# Minibinder substitutions against a Meloidogyne BTB domain-containing protein

The target is a BTB domain-containing protein from Meloidogyne.

Target sequence: MDMFKHETFTDCVIEIGDEKINAHRSVLAQNSKVFYKMLEQEGMIEAQNGEIKIVDCSFECFRAMIEYFYSGEIDKIILKNSVIELFGIAHKYEVLNLMGICERFMISNIGN

Starting minibinder: NEAAKMLKELKKLIKQITARMRERVREYREKGVPPEAIRRLRRRTFTYIRILIRIYREIRAASQ

The two are predicted to dock like this:
């Protein structure tokens, strides 16, 4: 979490509307086969420049997923308020463990 | 109440995904995209919808 929080040694920028997240290629690739493919392919701008543009989700949900990559924990407020959007983001980027967390949250909160 | 809210949001998401897929298929055909790519898009979309329907049914069952 320290390298993410202090933005040290970052080699990739994720752009979401007017917002930006500085991140590490290795962390993205290790946690998502979609990011692995995007950053591995030599002919792609993302692989060459370390620039990833995201157009289909809220900044807060996407940041929560990125923070999950580093910490292994998902912000409980984001999960409570946005679990369905977060599930869709996890599905799009093939983050299976996060999909499971979202699914369990949706189902277990019904019994209250 | 939370179950009803989630079920409503899941239904809305399924409709949005279906509409977005249909729009993307039209764009692919207009651009001459190979049929294989269209089939792959549809398969991935329907697989995702199947997962959402399963979750919908589980939430509905748990909320009774």
């Amino acid at each position: 979490m320290d390298m993410f929080k202090h933005e040290t040694f970052t080699d990739c920028v994720i752009e979401i509307g007017d917002e930006k997240i500085n991140a590490h290629r290795s962390v993205l690739a290790q946690n998502s086969k979609v990011f692995y493919k995007m950053l591995e392919q030599e002919g792609m701008i993302e692989a060459q420049n370390g620039e990833i543009k995201i157009v289909d989700c809220s900044f807060e949900c996407f940041r929560a997923m990125i923070e999950y990559f580093y910490s292994g924990e998902i912000d409980k407020i984001i999960l409570k308020n946005s679990v369905i959007e977060l599930f869709g983001i996890a599905h799009k980027y093939e983050v299976l463990n996060l999909m499971g967390i979202c699914e369990r949250f949706m189902i277990s909160n019904i019994g209250n | 109440n939370e179950a009803a809210k989630m079920l409503k949001e899941l239904k809305k998401l399924i409709k949005q995904i279906t509409a977005r897929m249909r729009e993307r298929v039209r764009e692919y055909r207009e651009k001459g995209v190979p049929p294989e790519a269209i089939r792959r898009l549809r398969r991935r979309t329907f697989t995702y919808i199947r997962i959402l329907i399963r979750i919908y049914r589980e939430i509905r069952a748990a909320s009774q």

Every structure and change in binding described here is a computed prediction, with no measurement behind it.

## A3E/E9R/E58W

The A3E/E9R/E58W mutant is predicted to weaken binding. In the starting design, binder Ala3 and Glu9, on the first helix, rest against target Ile110 and Ile84, while Glu58, on the second, lies against Ile107. Added charge or bulk may suit these hydrophobic partners poorly, but the mutant has no reliable pose to check.

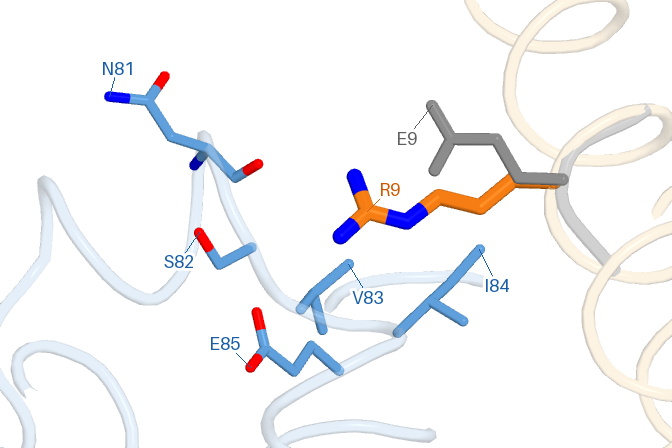
E9R overlaid on the earlier pose near target Ile84, with the old side chain gray, the new one orange and target residues blue. The close-ups each come from a single predicted structure, whose polar contacts are dashed; the discussion ignores those that don't recur across predictions.

## L10Y/Y48G/R54K

Predicted affinity decreases with L10Y/Y48G/R54K. Binder Leu10 normally touches target Ile84, Tyr48 lies against Phe87 and His91, and Arg54 forms a salt bridge with Glu103. The new arrangement is uncertain, but glycine removes an entire ring and favors helices poorly, making it a plausible culprit.

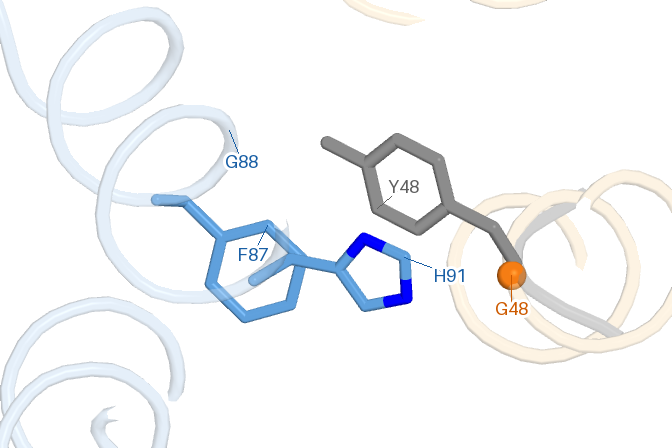
Y48G overlaid on the earlier pose, with target Phe87, Gly88 and His91.

## R54K/I59M

R54K/I59M is predicted to be severely damaging. Lysine keeps the charge that binder Arg54 offers target Glu103, and methionine keeps the hydrophobicity that Ile59 offers Met106, Ile107 and Ile110. Even so, no convincing complex emerges, and the old contacts do not explain so large a loss.

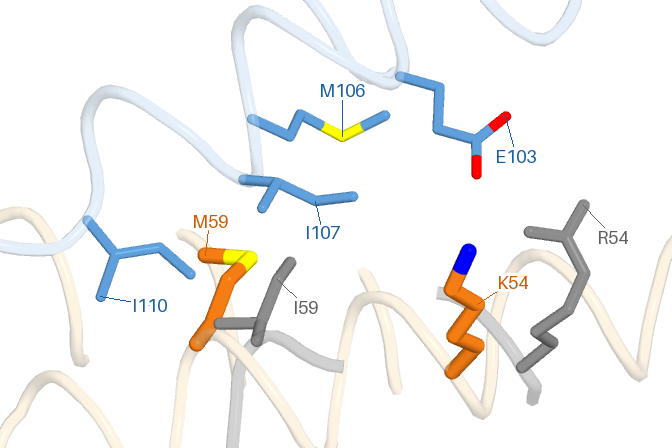
R54K and I59M with target Glu103, Met106, Ile107 and Ile110.

## M6K/I55K/A62T

With M6K/I55K/A62T, predicted affinity falls sharply. Binder Met6 sits on target Met106, Ala62 on Ile110, and Ile55 among Phe87, Glu103 and Met106. The mutant cannot be placed confidently; putting lysines into largely hydrophobic packing probably costs more than the nearby glutamate repays.

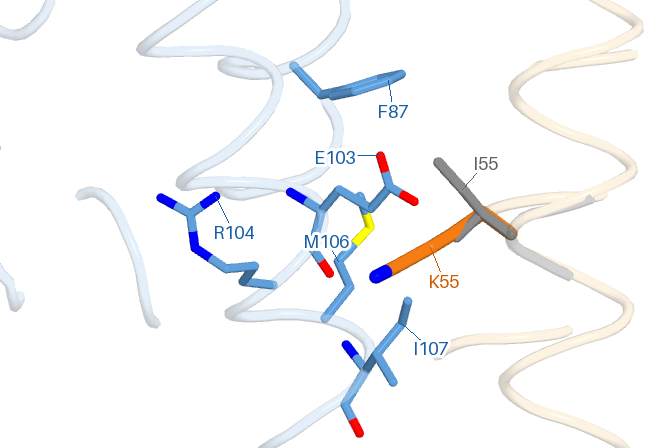
I55K overlaid on the earlier pose, with target Phe87, Glu103 and Met106.

## E2A/T47D/E58K

E2A/T47D/E58K is predicted to be advantageous and becomes the working design. Binder Glu58 sat close to the like charge of target Glu103; Lys58 forms a salt bridge there and still leans on Ile107. Binder Met6 also gains target Ile84. Position 2 still only grazes Ile110 and position 47 still has no steady partner, so the charge reversal is the likeliest explanation, though it is not isolated.

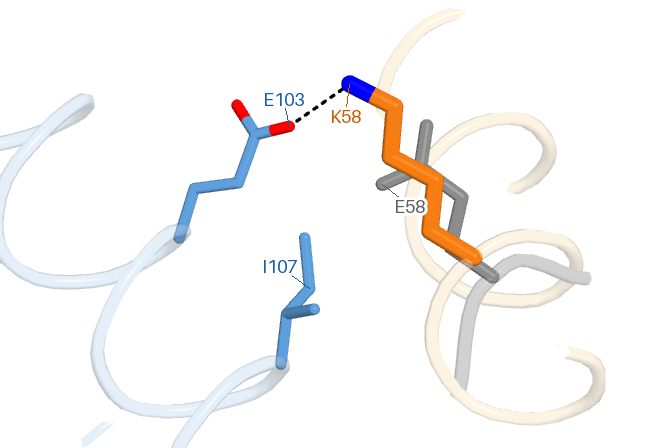
E58K with target Glu103 and Ile107.

## M6K/R44P

M6K/R44P is predicted to weaken binding greatly, and the binder adopts a different pose. Binder Met6 lay against target Val83, Ile84 and Met106, whereas Lys6 hydrogen-bonds to the Asn112 backbone. Binder Arg44 bonded to the backbone of target His91 and Lys92 and paired with Glu94. Pro44 keeps none of this and may also distort the second helix.

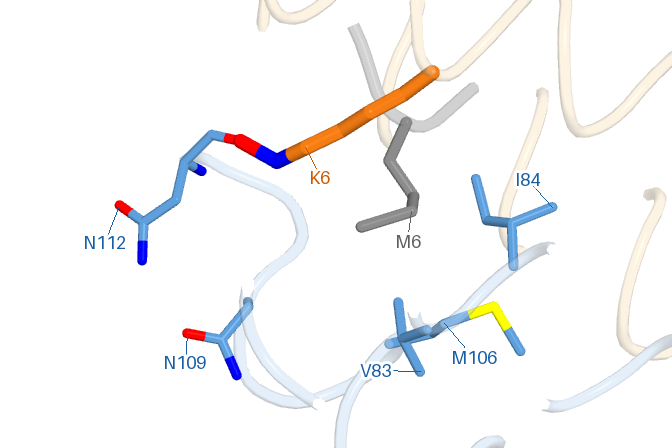
M6K with target Val83, Ile84, Met106 and Asn112.

## Y48L/S63A

A large drop in predicted affinity follows Y48L/S63A, with no dependable pose. Binder Ser63 only brushes target Ile110, so suspicion falls on position 48. Leucine is hydrophobic but lacks the flat ring that tyrosine lays against target Phe87 and His91.

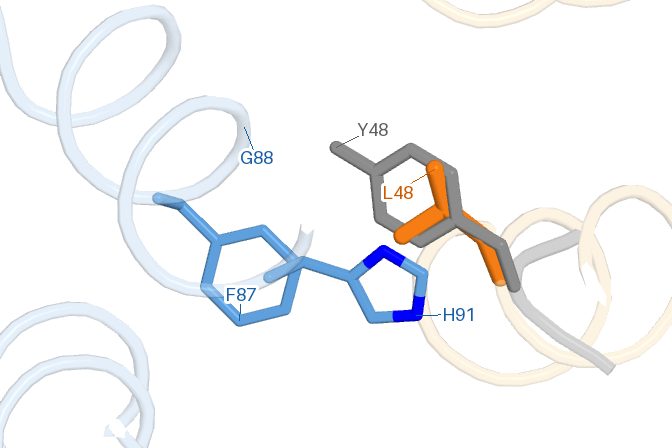
Y48L with target Phe87, Gly88 and His91.

## L10Q/Y48H/K58E

L10Q/Y48H/K58E is predicted to be highly damaging. It puts a polar group where binder Leu10 meets target Ile84, offers Phe87 a smaller, more polar ring, and restores the negative charge beside Glu103. Each could hurt, and the uncertain complex cannot separate them.

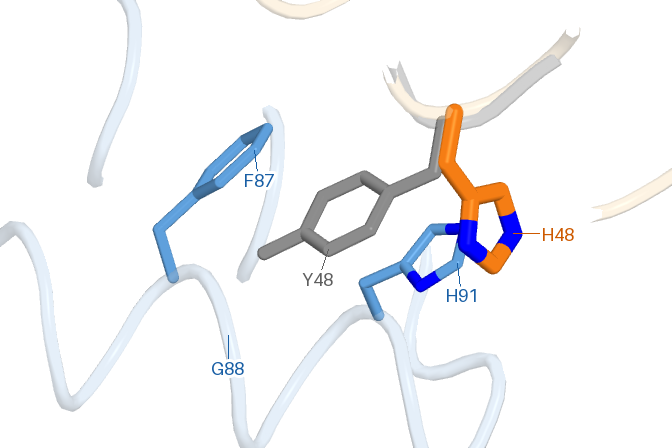
Y48H overlaid on the earlier pose, with target Phe87, Gly88 and His91.

## A2T/L13W/I55M

Predicted affinity decreases steeply for A2T/L13W/I55M. Binder Ala2 and Leu13 only skim target Ile110 and Ile84, while Ile55 is well seated on Phe87, Glu103 and Met106. A bulky tryptophan or a longer methionine might disturb the fit, although there is no trustworthy pose to show it.

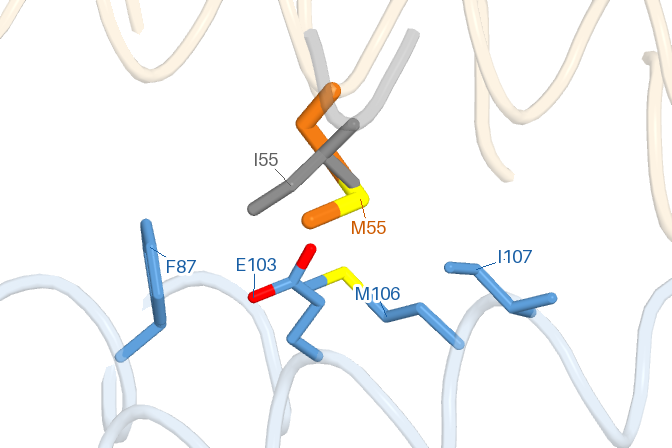
I55M with target Phe87, Glu103, Met106 and Ile107.

## A3G/I55V

A3G/I55V is predicted to be tolerated, with essentially no change, and is not carried forward. Binder Gly3 largely lets go of target Ile110. Val55 loses Phe87 but keeps Glu103 and Met106, suggesting that a shorter branched hydrophobe suffices here.

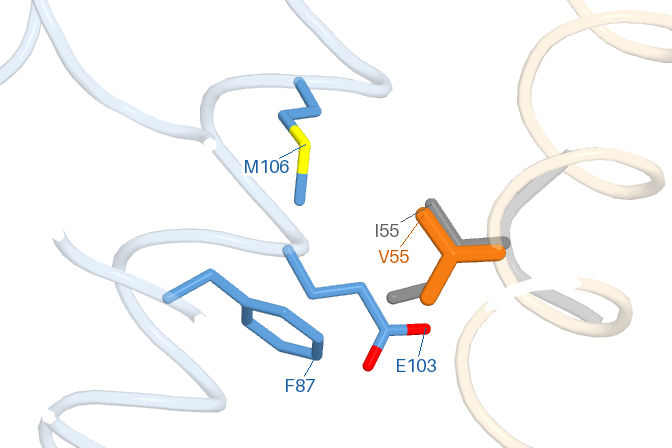
I55V with target Phe87, Glu103 and Met106.

## R20H/R44L/I55P

The R20H/R44L/I55P mutant is predicted to bind far more weakly and has no settled pose. Binder Arg20 had no steady partner. Leu44, however, cannot reproduce arginine's side-chain bonds to target His91, Lys92 and Glu94, and Pro55 probably disrupts the helix where it meets Phe87 and Met106.

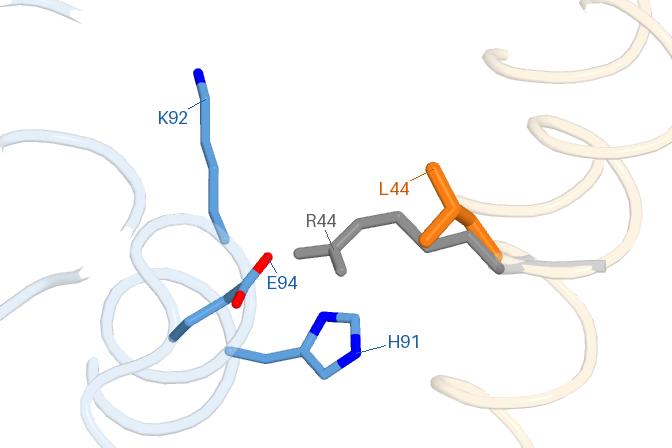
R44L overlaid on the earlier pose, with target His91, Lys92 and Glu94.

## L10R/Y48F/R54H

L10R/Y48F/R54H is predicted to weaken binding drastically, leaving no credible complex. Binder Arg10 brings a charge to the site facing target Ile84, and the shorter, mostly neutral His54 is unlikely to keep the Glu103 salt bridge. Phe48 retains a ring for Phe87 and His91, so its own effect cannot be read from this combination.

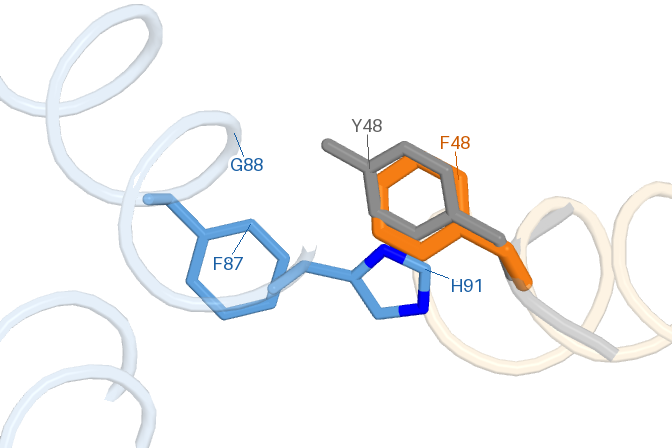
Y48F overlaid on the earlier pose, with target Phe87, Gly88 and His91.

## L10M/I59Y

For L10M/I59Y, predicted affinity is much lower. Binder Leu10 faces target Ile84, and Ile59 nestles against Met106, Ile107 and Ile110. Both replacements can make hydrophobic contacts, so shape may be the problem, but the mutant's placement is too uncertain to say.

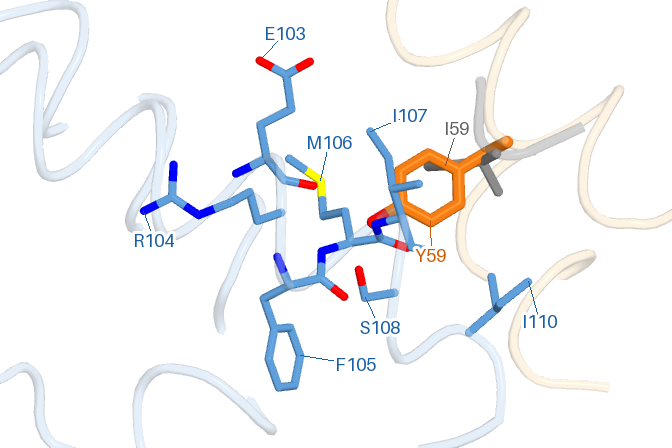
I59Y overlaid on the earlier pose, with target Met106, Ile107 and Ile110.

## E9Q/I51R

E9Q/I51R is predicted to strengthen binding, and both substitutions join the working design. Binder Glu9 had come to only graze target Ile84, whereas neutral Gln9 packs against it. Arg51 keeps isoleucine's contact with Phe87 and reaches Met99, plausibly because its long stem can pack while its charge stays exposed. Binder Asp47 also gains a hydrogen bond to target His91, and Tyr48 settles onto Gly88.

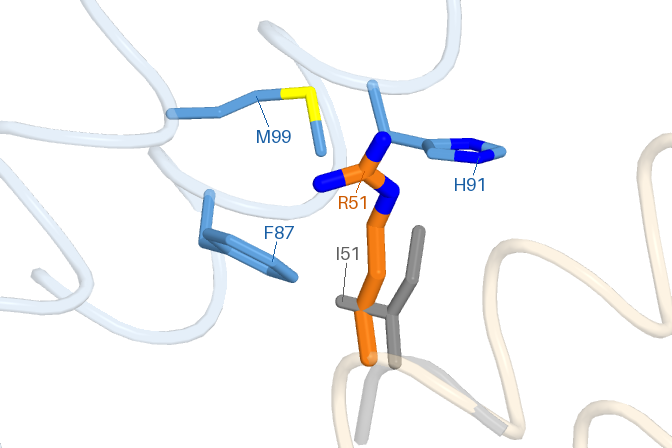
I51R with target Phe87, His91 and Met99.

## L52R/R54Q

L52R/R54Q is predicted to be very damaging, and no reliable pose is found. Binder Leu52 rests on target Phe87, and this position may lack the room for a charge that position 51 seems to have. Neutral Gln54 also cannot form a salt bridge with target Glu103.

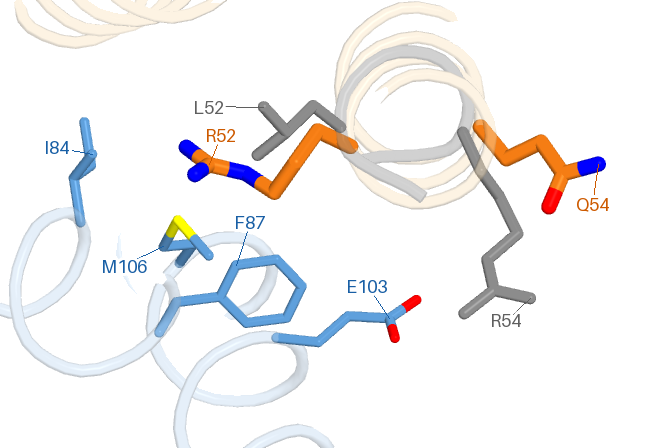
L52R and R54Q overlaid on the earlier pose, with target Ile84, Phe87, Glu103 and Met106.

## L10Y/Y48W

Predicted affinity drops heavily with L10Y/Y48W, and the binder docks differently. Binder position 10 leaves target Ile84 for Phe87 and His91, the former partners of Tyr48. Trp48 moves to Val83, Ile84, Met106 and Ile110. The larger rings may not fit the original arrangement.

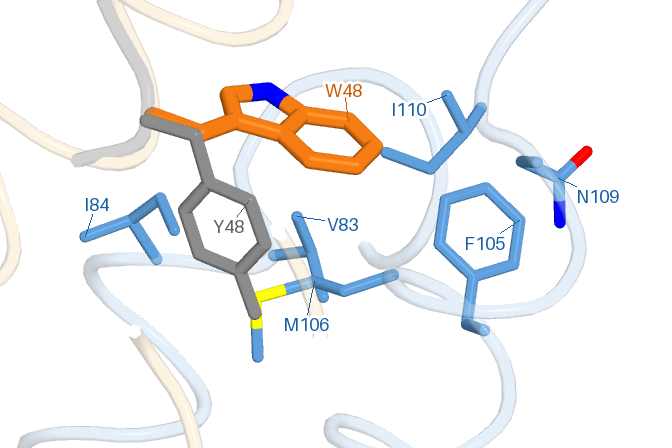
Y48W, with the old binder overlaid on the new pose, near target Val83, Ile84, Met106 and Ile110.

## A3V/Y48N

A3V/Y48N is predicted to weaken binding, with a shift in pose. Binder Val3 loses target Ile110. Asn48 touches and hydrogen-bonds to His91 but gives up Phe87 and Gly88. Binder Leu13 gains target Ile84 and Phe87, and Ile17 gains His91. This apparently does not offset the missing ring and the contacts lost from binder Met6 to Met106, Asp47 to His91 and Arg51 to Met99.

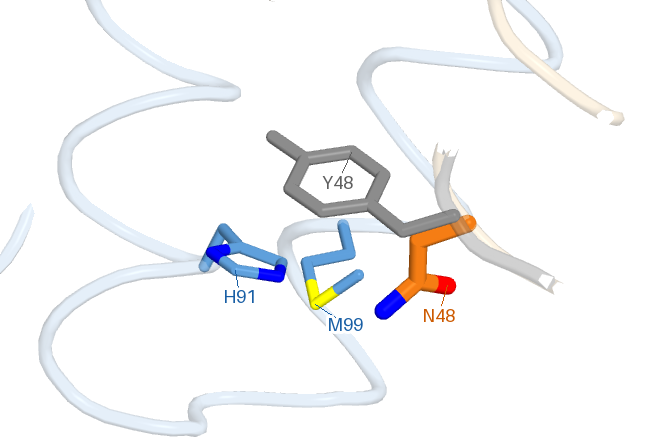
Y48N, with the old binder overlaid on the new pose, near target His91 and Met99.

## M6P/Y48F

Predicted affinity increases with M6P/Y48F, and both substitutions are kept. Binder Phe48 holds target Phe87, Gly88 and His91 and adds Met99, which may suit a ring without a hydroxyl. Binder Arg51 leaves Met99 and pairs with target Glu103, while Lys58 loses that salt bridge and Asp47 loses its bond to His91. Binder Leu13 and Arg44 gain packing on target Gly88 and His91, respectively.

Pro6 gives up target Met106 and only grazes Ile84, so its own contacts do not explain the gain. The earlier loss with Phe48 probably owed more to L10R or R54H, though the background also differed.

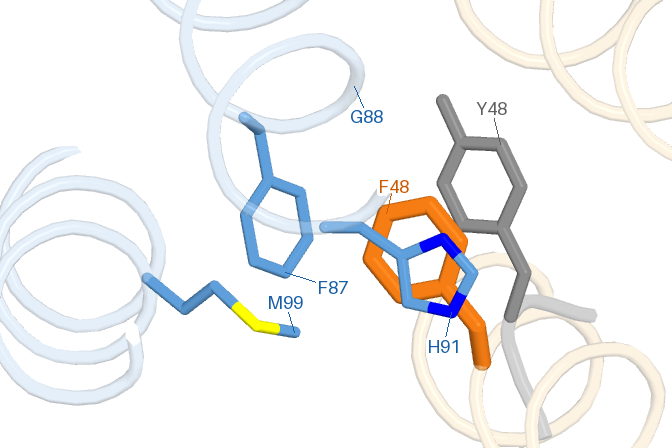
Y48F with target Phe87, Gly88, His91 and Met99.

## What the target wants

The best design carries E2A/M6P/E9Q/T47D/Y48F/I51R/E58K. It has a confidently modelled interface and is predicted to bind far better than the start.

Final sequence: NAAAKPLKQLKKLIKQITARMRERVREYREKGVPPEAIRRLRRRTFDFIRRLIRIYRKIRAASQ

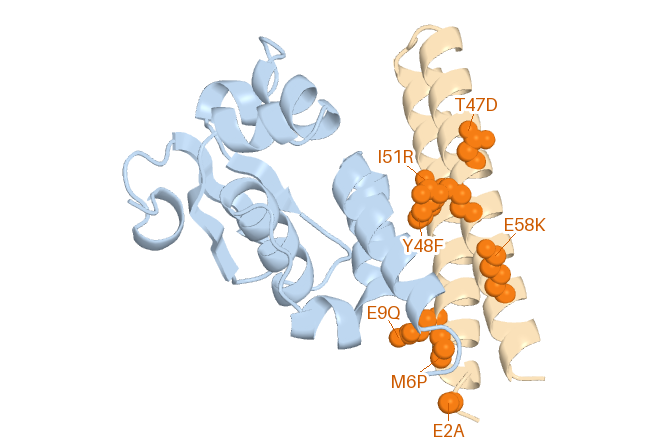
The final complex, with the target pale blue, the binder pale orange and side chains that differ from the start as orange spheres.

The predictions favor a hydrophobic center on target Phe87: phenylalanine at binder position 48, leucine at 52, and isoleucine or valine at 55, which reaches Met106. On the first helix, Gln9 and Leu10 cover target Ile84, and Leu13 meets Gly88.

Around that center, they favor positive side chains facing the target's glutamates. Binder Arg44 engages Glu94 and the His91 backbone, and Arg51 pairs with Glu103, while Lys58 ends up against Ile110. Positive charge does not suit every site, since binder Arg20 and Arg40 remain near the like charges of target Lys92 and Lys37.

The predictions disfavor an acid near target Glu103, charges at binder positions 10, 52 or 55, lysine at 6, proline at 44 or 55, and small, aliphatic or oversized replacements for the ring at 48. Every mutant altering binder Leu10, Arg44, Arg54 or Ile59 also loses predicted affinity, although Arg54 and Ile59 are not among the final design's main contacts. All these substitutions come in combinations, so each preference remains an inference.